Substitutions in a minibinder against a CheX-like domain

A phenylalanine at the end of a helix, with acidic residues nearby, is the landmark of this site on a chemotaxis phosphatase CheX-like domain-containing protein from an unclassified Aquabacterium. The binder is a 70-residue helical miniprotein. All interfaces here are computer models, and all effects on binding are predicted from them, not measured.

Target sequence: MGASQPIKPMYLIPKDTMASKLAPAWAFLSGEDRLFEEGASQPTRPGEREHAVVLPVHLHDGLPRRLMAVGLLIDDREATDVACFMFGLPQSEISADDVRDACMEACNVLGGCLVKSNDEAHTVEIGLPQELPLERFAELHRHAHVSVTFSSESDAGRRIVITVFDAIDQRILES

Starting binder: RLREEFLKHLKEYGVPELQREFMFLAMAEMSDDPEEVIRTIGKAKNLKEAMKYLRKEFPFFLAVAYEHLQ

The predicted pose of the binder on its target:
């Protein structure tokens, strides 16, 4: 079981640079510019059609092993737009599986850009992204320490939320 | 050349020019057999089929491509 103590920021790029890394990563994924702003934790909203994806990050700098994660919570319409761009297809030809694939790849790219490269003092192993039911993602918010949250919300209220969770319980990811 | 053939396939699929180069670099970094990769994507029906193959064969493919952009 991972430690419940907050993860020191030495495994992450500097907090004040994170928004500037997320914007071009989003542009790469979607072809569109978005501004990301740090803010309060943003758990799920009941009734919203959103996708939740978690990218586990295993930290090695001694024993025992520790687990953090980068979470992506994304409006279904935003996720569909990414899928359309990624697969070069109009929305009418994008399946639900295509949207889920796009969300997982988006989490890979967005999450990966926040984590520092390995060095002599730190080894980071990025796991495979995993879609979670929204209730399970909400549980993650209630029990994990949230290190930082960035979000972008369109004029239509469609949001893209990136959360860094530290000290998570791996069992939340396994079921 | 392998690069030119790979980029030609991506261009035909409508991949934006900037992305094509970084996708090639990611494929070149991750693949043990780039000729097979190029043959396979050349047979794909559309970009979706090509991307499904690339993402299945190379976990984190687009993340690696984005790292080359950095």
């Amino acid at each position: 079981m991972g430690a419940s103590q907050p993860i020191k920021p030495m495994y992450l790029i500097p907090k004040d640079t994170m928004a500037s890394k997320l914007a071009p990563a989003w542009a790469f994924l979607s072809g569109e510019d978005r501004l990301f702003e740090e803010g309060a934790s943003q758990p799920t909203r009941p009734g919203e059609r959103e996708h939740a994806v978690v990218l586990p990050v295993h930290l090695h700098d001694g024993l025992p092993r520790r687990l953090m994660a980068v979470g992506l919570l994304i409006d279904d319409r935003e996720a569909t737009d990414v899928a359309c761009f990624m697969f070069g297809l109009p929305q009418s030809e994008i399946s639900a599986d295509d949207v889920r694939d796009a969300c997982m790849e988006a989490c890979n790219v967005l999450g990966g850009c926040l984590v520092k490269s390995n060095d002599e003092a730190h080894t980071v192993e990025i796991g495979l992204p995993q879609e979670l039911p929204l209730e399970r993602f909400a549980e993650l918010h209630r029990h994990a320490h949230v290190s930082v949250t960035f979000s972008s919300e369109s004029d239509a209220g469609r949001r893209i939320v990136i959360t860094v969770f530290d000290a998570i319980d791996q069992r939340i990811l396994e079921s | 050349r392998l690069r030119e053939e790979f980029l030609k396939h991506l261009k035909e699929y409508g991949v934006p020019e900037l992305q094509r180069e970084f996708m090639f670099l990611a494929m070149a970094e991750m693949s043990d057999d780039p000729e097979e990769v190029i043959r396979t994507i050349g047979k794909a029906k559309n970009l979706k089929e090509a991307m499904k193959y690339l993402r299945k064969e190379f976990p984190f493919f687009l993340a690696v491509a984005y790292e080359h952009l950095q």

That phenylalanine, target F87, meets L47, K48 and M51 of binder helix 4, while binder R55 pairs with target D101 and E105. Helix 5 lays L62, A63 and Y66 across the surface around target F28 and V109. Each design is built from and compared with the reference, the best design so far.

1. L47V and K48R alter helix 4, where both original residues touch target F87, and K48 also meets target L89 and forms a salt bridge with D98. The modelled interface deteriorates sharply. No reliable binding pose emerges, so contacts cannot show which substitution is responsible.

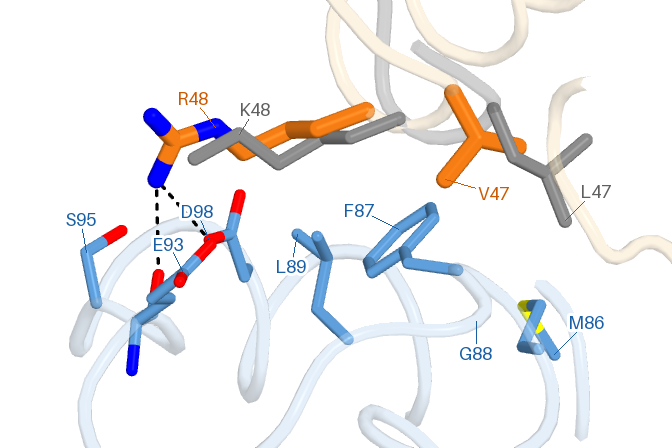
L47V and K48R near target F87, L89 and D98, with old side chains gray, new ones orange and target residues blue. Dashes in these pictures mark polar contacts in a single prediction; the text counts only contacts that most of the models share.

2. F60G removes a loop phenylalanine that rests on target N108, I126, G127 and L128. The modelled interaction is essentially unchanged, and the start remains the reference. Glycine only grazes N108, suggesting that the ring contributes less than its contacts imply.

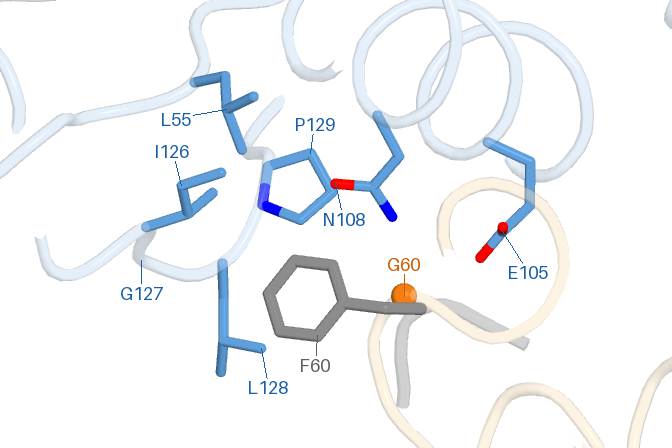
F60G beside target N108, I126, G127 and L128.

3. P59A changes a loop proline that brushes target L128, and A63L enlarges a helix 5 alanine lying against target N108 and V109. The pair is predicted to destabilize the complex severely. The binder cannot be placed with confidence; a looser loop or crowding could contribute.

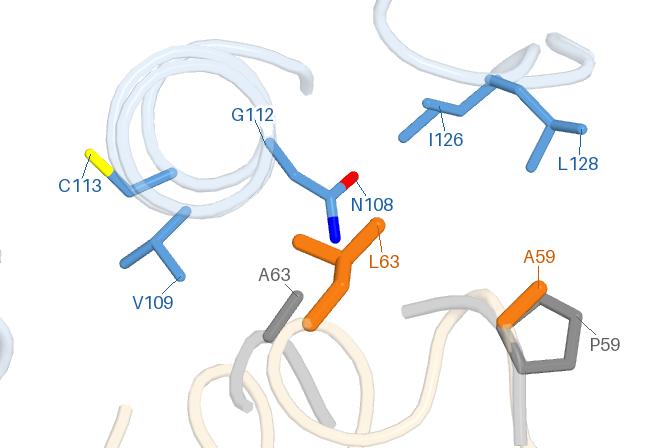
P59A and A63L with target N108, V109 and L128.

4. F60W enlarges the ring facing target N108 and I126 through L128, while F61Q replaces a helix 5 residue in marginal contact with target E105. The modelled interaction gets much weaker. Without a dependable pose, the cause remains unclear.

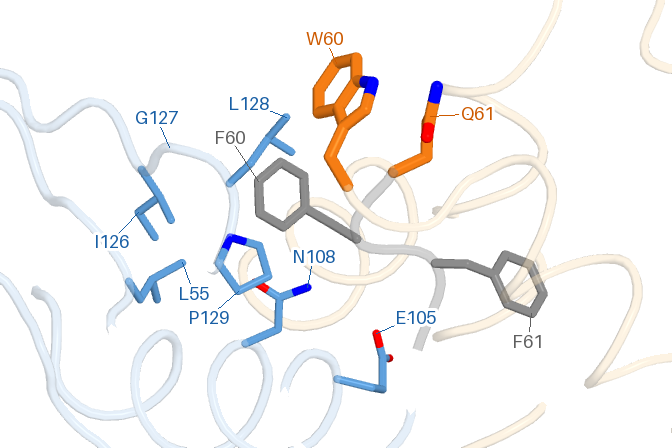
F60W and F61Q near target E105, N108 and L128.

5. F61V and L62V put valines in helix 5, where F61 skims target E105 and L62 contacts target F28, M86 and E105, also hydrogen-bonding to E105 through its backbone. The modelled interface deteriorates greatly, leaving the pose uncertain. Valine's low helix propensity may play a part.

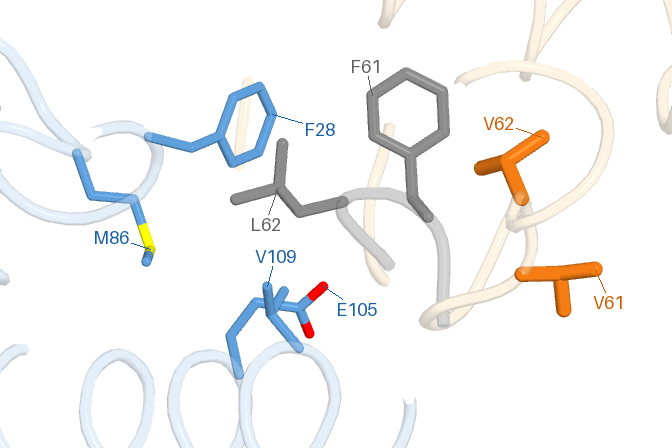
F61V and L62V, overlaid on the earlier design's pose, with target F28, M86 and E105.

6. R55L replaces the helix 4 arginine that forms salt bridges with target D101 and E105 and a hydrogen bond to the D101 backbone. The substitution is predicted to stabilize the complex greatly, and this design becomes the reference. Leucine lies against target F87 and E105. Binder K48 gains a backbone hydrogen bond with F87, and binder K52 now touches F87 and D98. A compact hydrophobic side chain probably seats the helix better around F87, outweighing salt bridges that must compete with water.

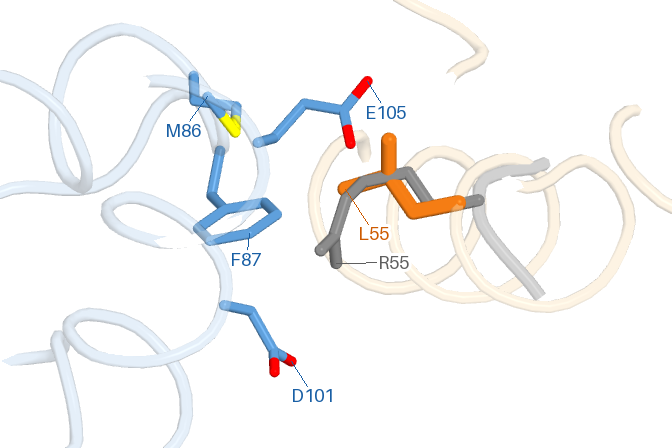
R55L among target M86, F87, D101 and E105.

7. F60L trims the loop residue on target N108 and I126 through L128, and L62I reshapes the side chain on target F28 and M86. The modelled interaction gets weaker. L60 keeps only N108, while I62 adds target E105 and V109. Since removing the F60 ring made little difference earlier, the beta-branched isoleucine is the likelier cause, though it is not tested alone.

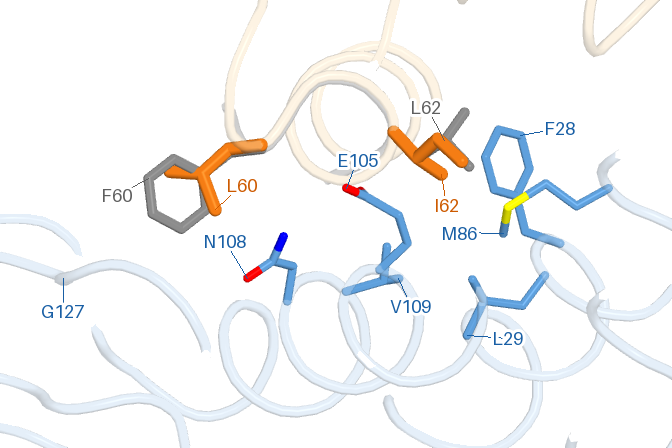
F60L and L62I with target F28, M86, N108 and V109.

8. L62V alone shortens the leucine that touches target F28 and M86. The modelled interface deteriorates. Valine contacts target F28, E105 and V109 but misses M86, and binder Q19 and K48 lose their hydrogen bonds to the target backbone. Leucine's longer reach seems to help position the whole binder.

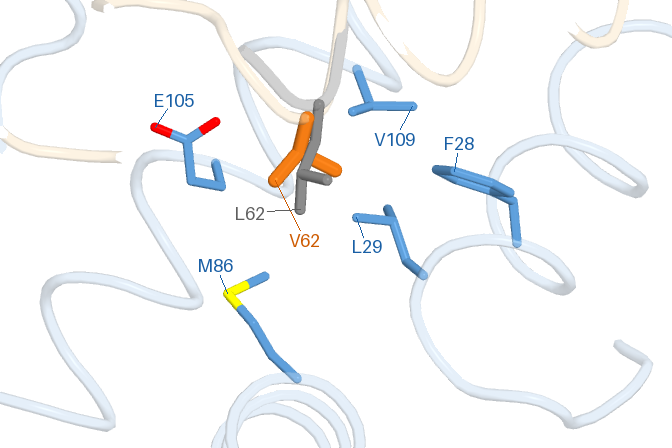
L62V beside target F28, M86, E105 and V109.

9. A63E introduces an acid where alanine meets target N108 and V109. Predicted stability stays about level, so the substitution is not kept. Glutamate preserves both contacts and adds a salt bridge to target K116, whose benefit may be offset by the cost of desolvating the charges.

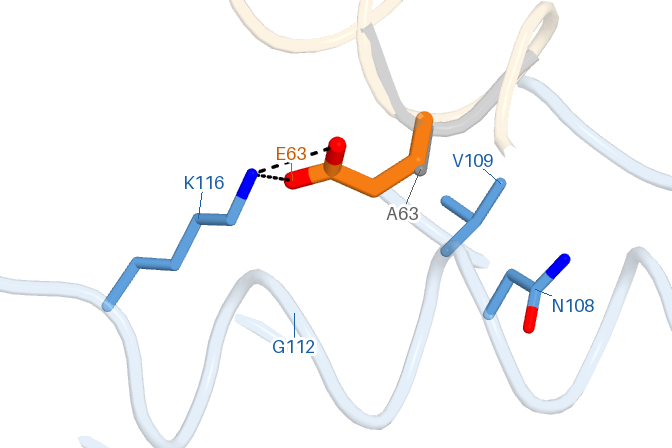
A63E near target N108, V109 and K116.

10. K48R changes the lysine contacting target F87, L89 and D98, and F60G removes the ring from target N108 and I126 through L128. The modelled interaction gets stronger, and both substitutions enter the reference. Arginine retains lysine's contacts, while the backbones of binder G60 and A63 form hydrogen bonds to target E105. Glycine may let the loop approach that acid, but it was neutral in design 2, so neither substitution can take sole credit.

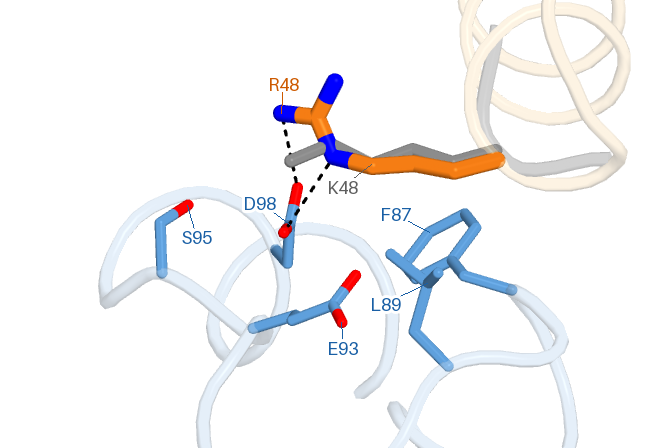
K48R with target F87, L89 and D98.

11. L18N changes a helix 2 leucine with no consistent target contact, and L69S changes a helix 5 leucine resting on target F28. The modelled interface improves, making this design the reference. Neither new residue holds a contact with the target, so contacts do not explain the gain.

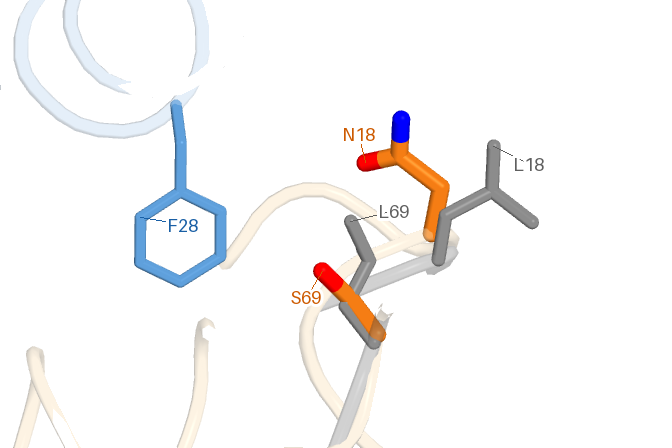
L18N and L69S, shown with target F28.

12. L47I alters a leucine on target F87, while R48Y replaces the arginine that touches target F87 and L89 and pairs with D98. Together they are predicted to destabilize the complex. I47 makes only glancing contacts. Y48 hydrogen-bonds to D98 but loses the salt bridge and the backbone bond to F87, and binder Q19 loses its bond to target F28. Poorer packing, lost charge or both could be responsible.

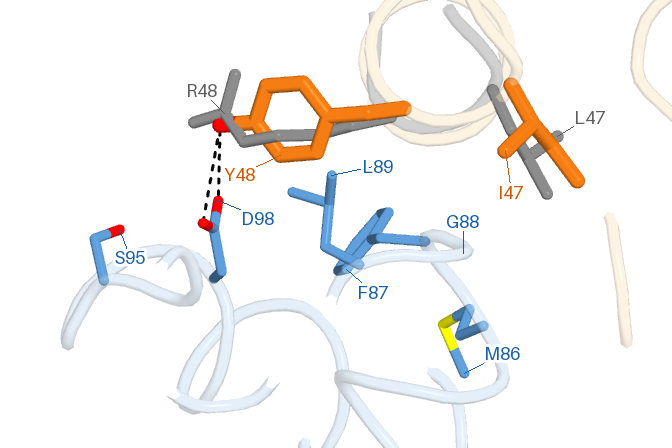
L47I and R48Y beside target F87, L89 and D98.

13. K52Y replaces a helix 4 lysine that touches target F87 and pairs with D98 and D101; L62V shortens the leucine on target F28, M86 and E105. The modelled interaction becomes far weaker. Tyrosine exchanges the salt bridges for hydrogen bonds, valine again misses M86, and the binder loop loses contacts with target L128 and E105. L62V was unfavorable alone, so tyrosine's share is uncertain.

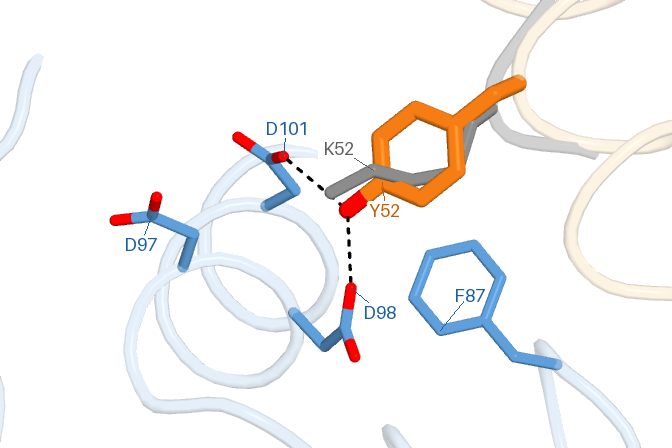
K52Y near target F87, D98 and D101.

14. L47R puts a charge where leucine meets target F87, and A63L adds bulk against target N108 and V109. The modelled interface holds roughly steady, and the reference stands. R47 keeps F87 and bonds to the target F85 backbone, while L63 reaches target G112. These gains may be balanced by losses, as binder G60 releases E105 and L62 leaves F28. Evidently L63 can be accommodated in this setting, despite design 3.

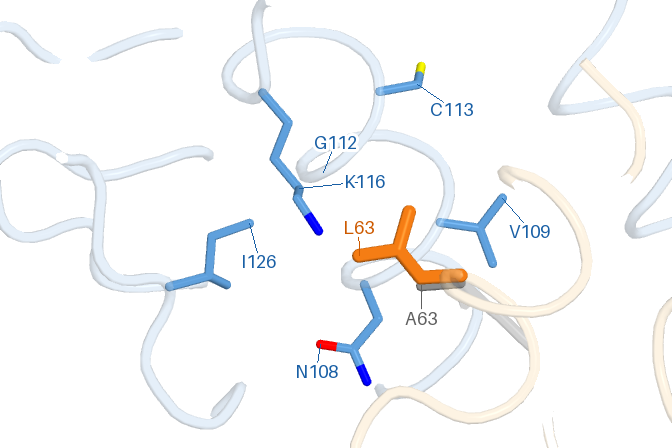
A63L with target N108, V109 and G112.

15. L55R restores the starting arginine in place of the leucine on target F87 and E105. A large destabilization of the complex is predicted. The salt bridges to target D101 and E105 return, but the backbone hydrogen bonds from binder R48 to F87 and from G60 to E105 disappear. This mirrors design 6 and supports the idea that close seating matters more here than charge pairing.

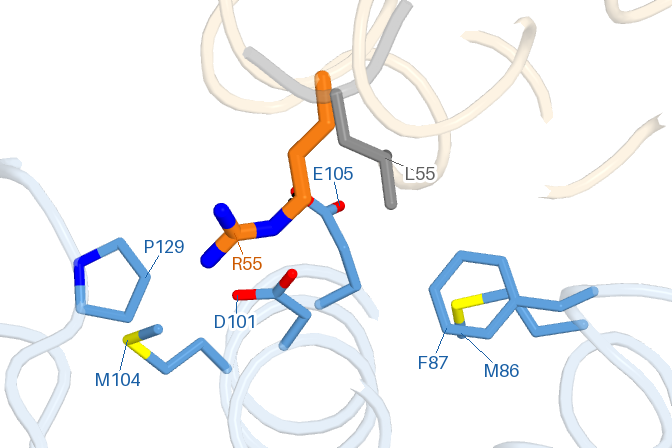
L55R among target F87, D101, M104 and E105.

16. K52S shortens the lysine contacting target F87, D98 and D101, and L55K replaces the leucine on target F87 and E105. The modelled interface deteriorates steeply. Serine makes no lasting contact, and although K55 pairs with D101, it does not touch F87. Binder R48 also loses its backbone bond to F87. The pattern resembles that of arginine at 55, though the missing K52 salt bridges may contribute too.

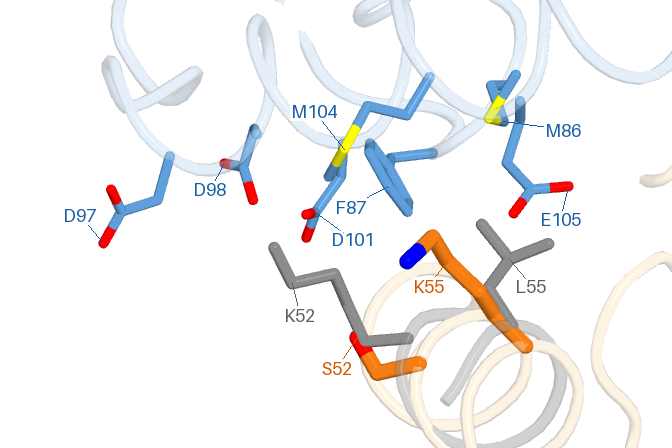
K52S and L55K near target F87, D98, D101 and E105.

The best of the series is design 11, which carries L18N, K48R, R55L, F60G and L69S. Its interface is modelled with confidence, and its predicted interaction is far stronger than that of the start.

Final binder: RLREEFLKHLKEYGVPENQREFMFLAMAEMSDDPEEVIRTIGKAKNLREAMKYLLKEFPGFLAVAYEHSQ

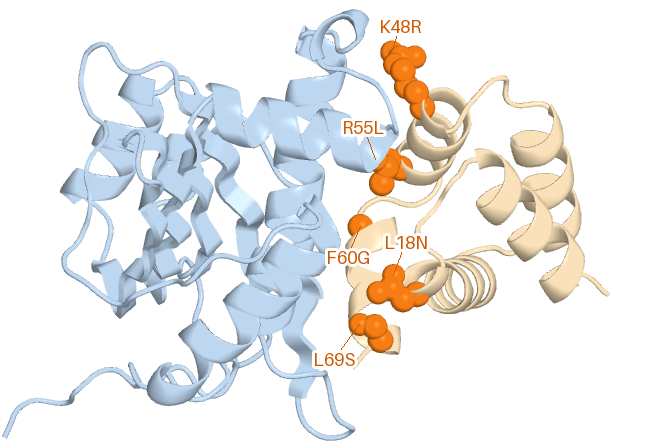
The final complex, with the target pale blue, the binder pale orange and side chains that differ from the start as orange spheres.

The predictions favor a binder that surrounds target F87 with hydrophobic side chains from L47, M51 and especially L55, although arginine at 47 is tolerated alongside A63L. Positive charge suits binder positions 48 and 52, facing target D98 and D101. On helix 5, the models prefer leucine at 62, spanning target F28 and M86, and alanine suffices at 63. Position 60 needs no large side chain, and the binder backbone from 60 to 62 supplies hydrogen bonds to target E105. Binder P16 on target F85, Q19 on F28, and Y66 on P24, A25, F28 and V109 also carry the interface, but like M51 they are never varied. The predictions argue against beta-branched residues at 62 and long basic residues at 55, even though the neighboring target acids offer salt bridges.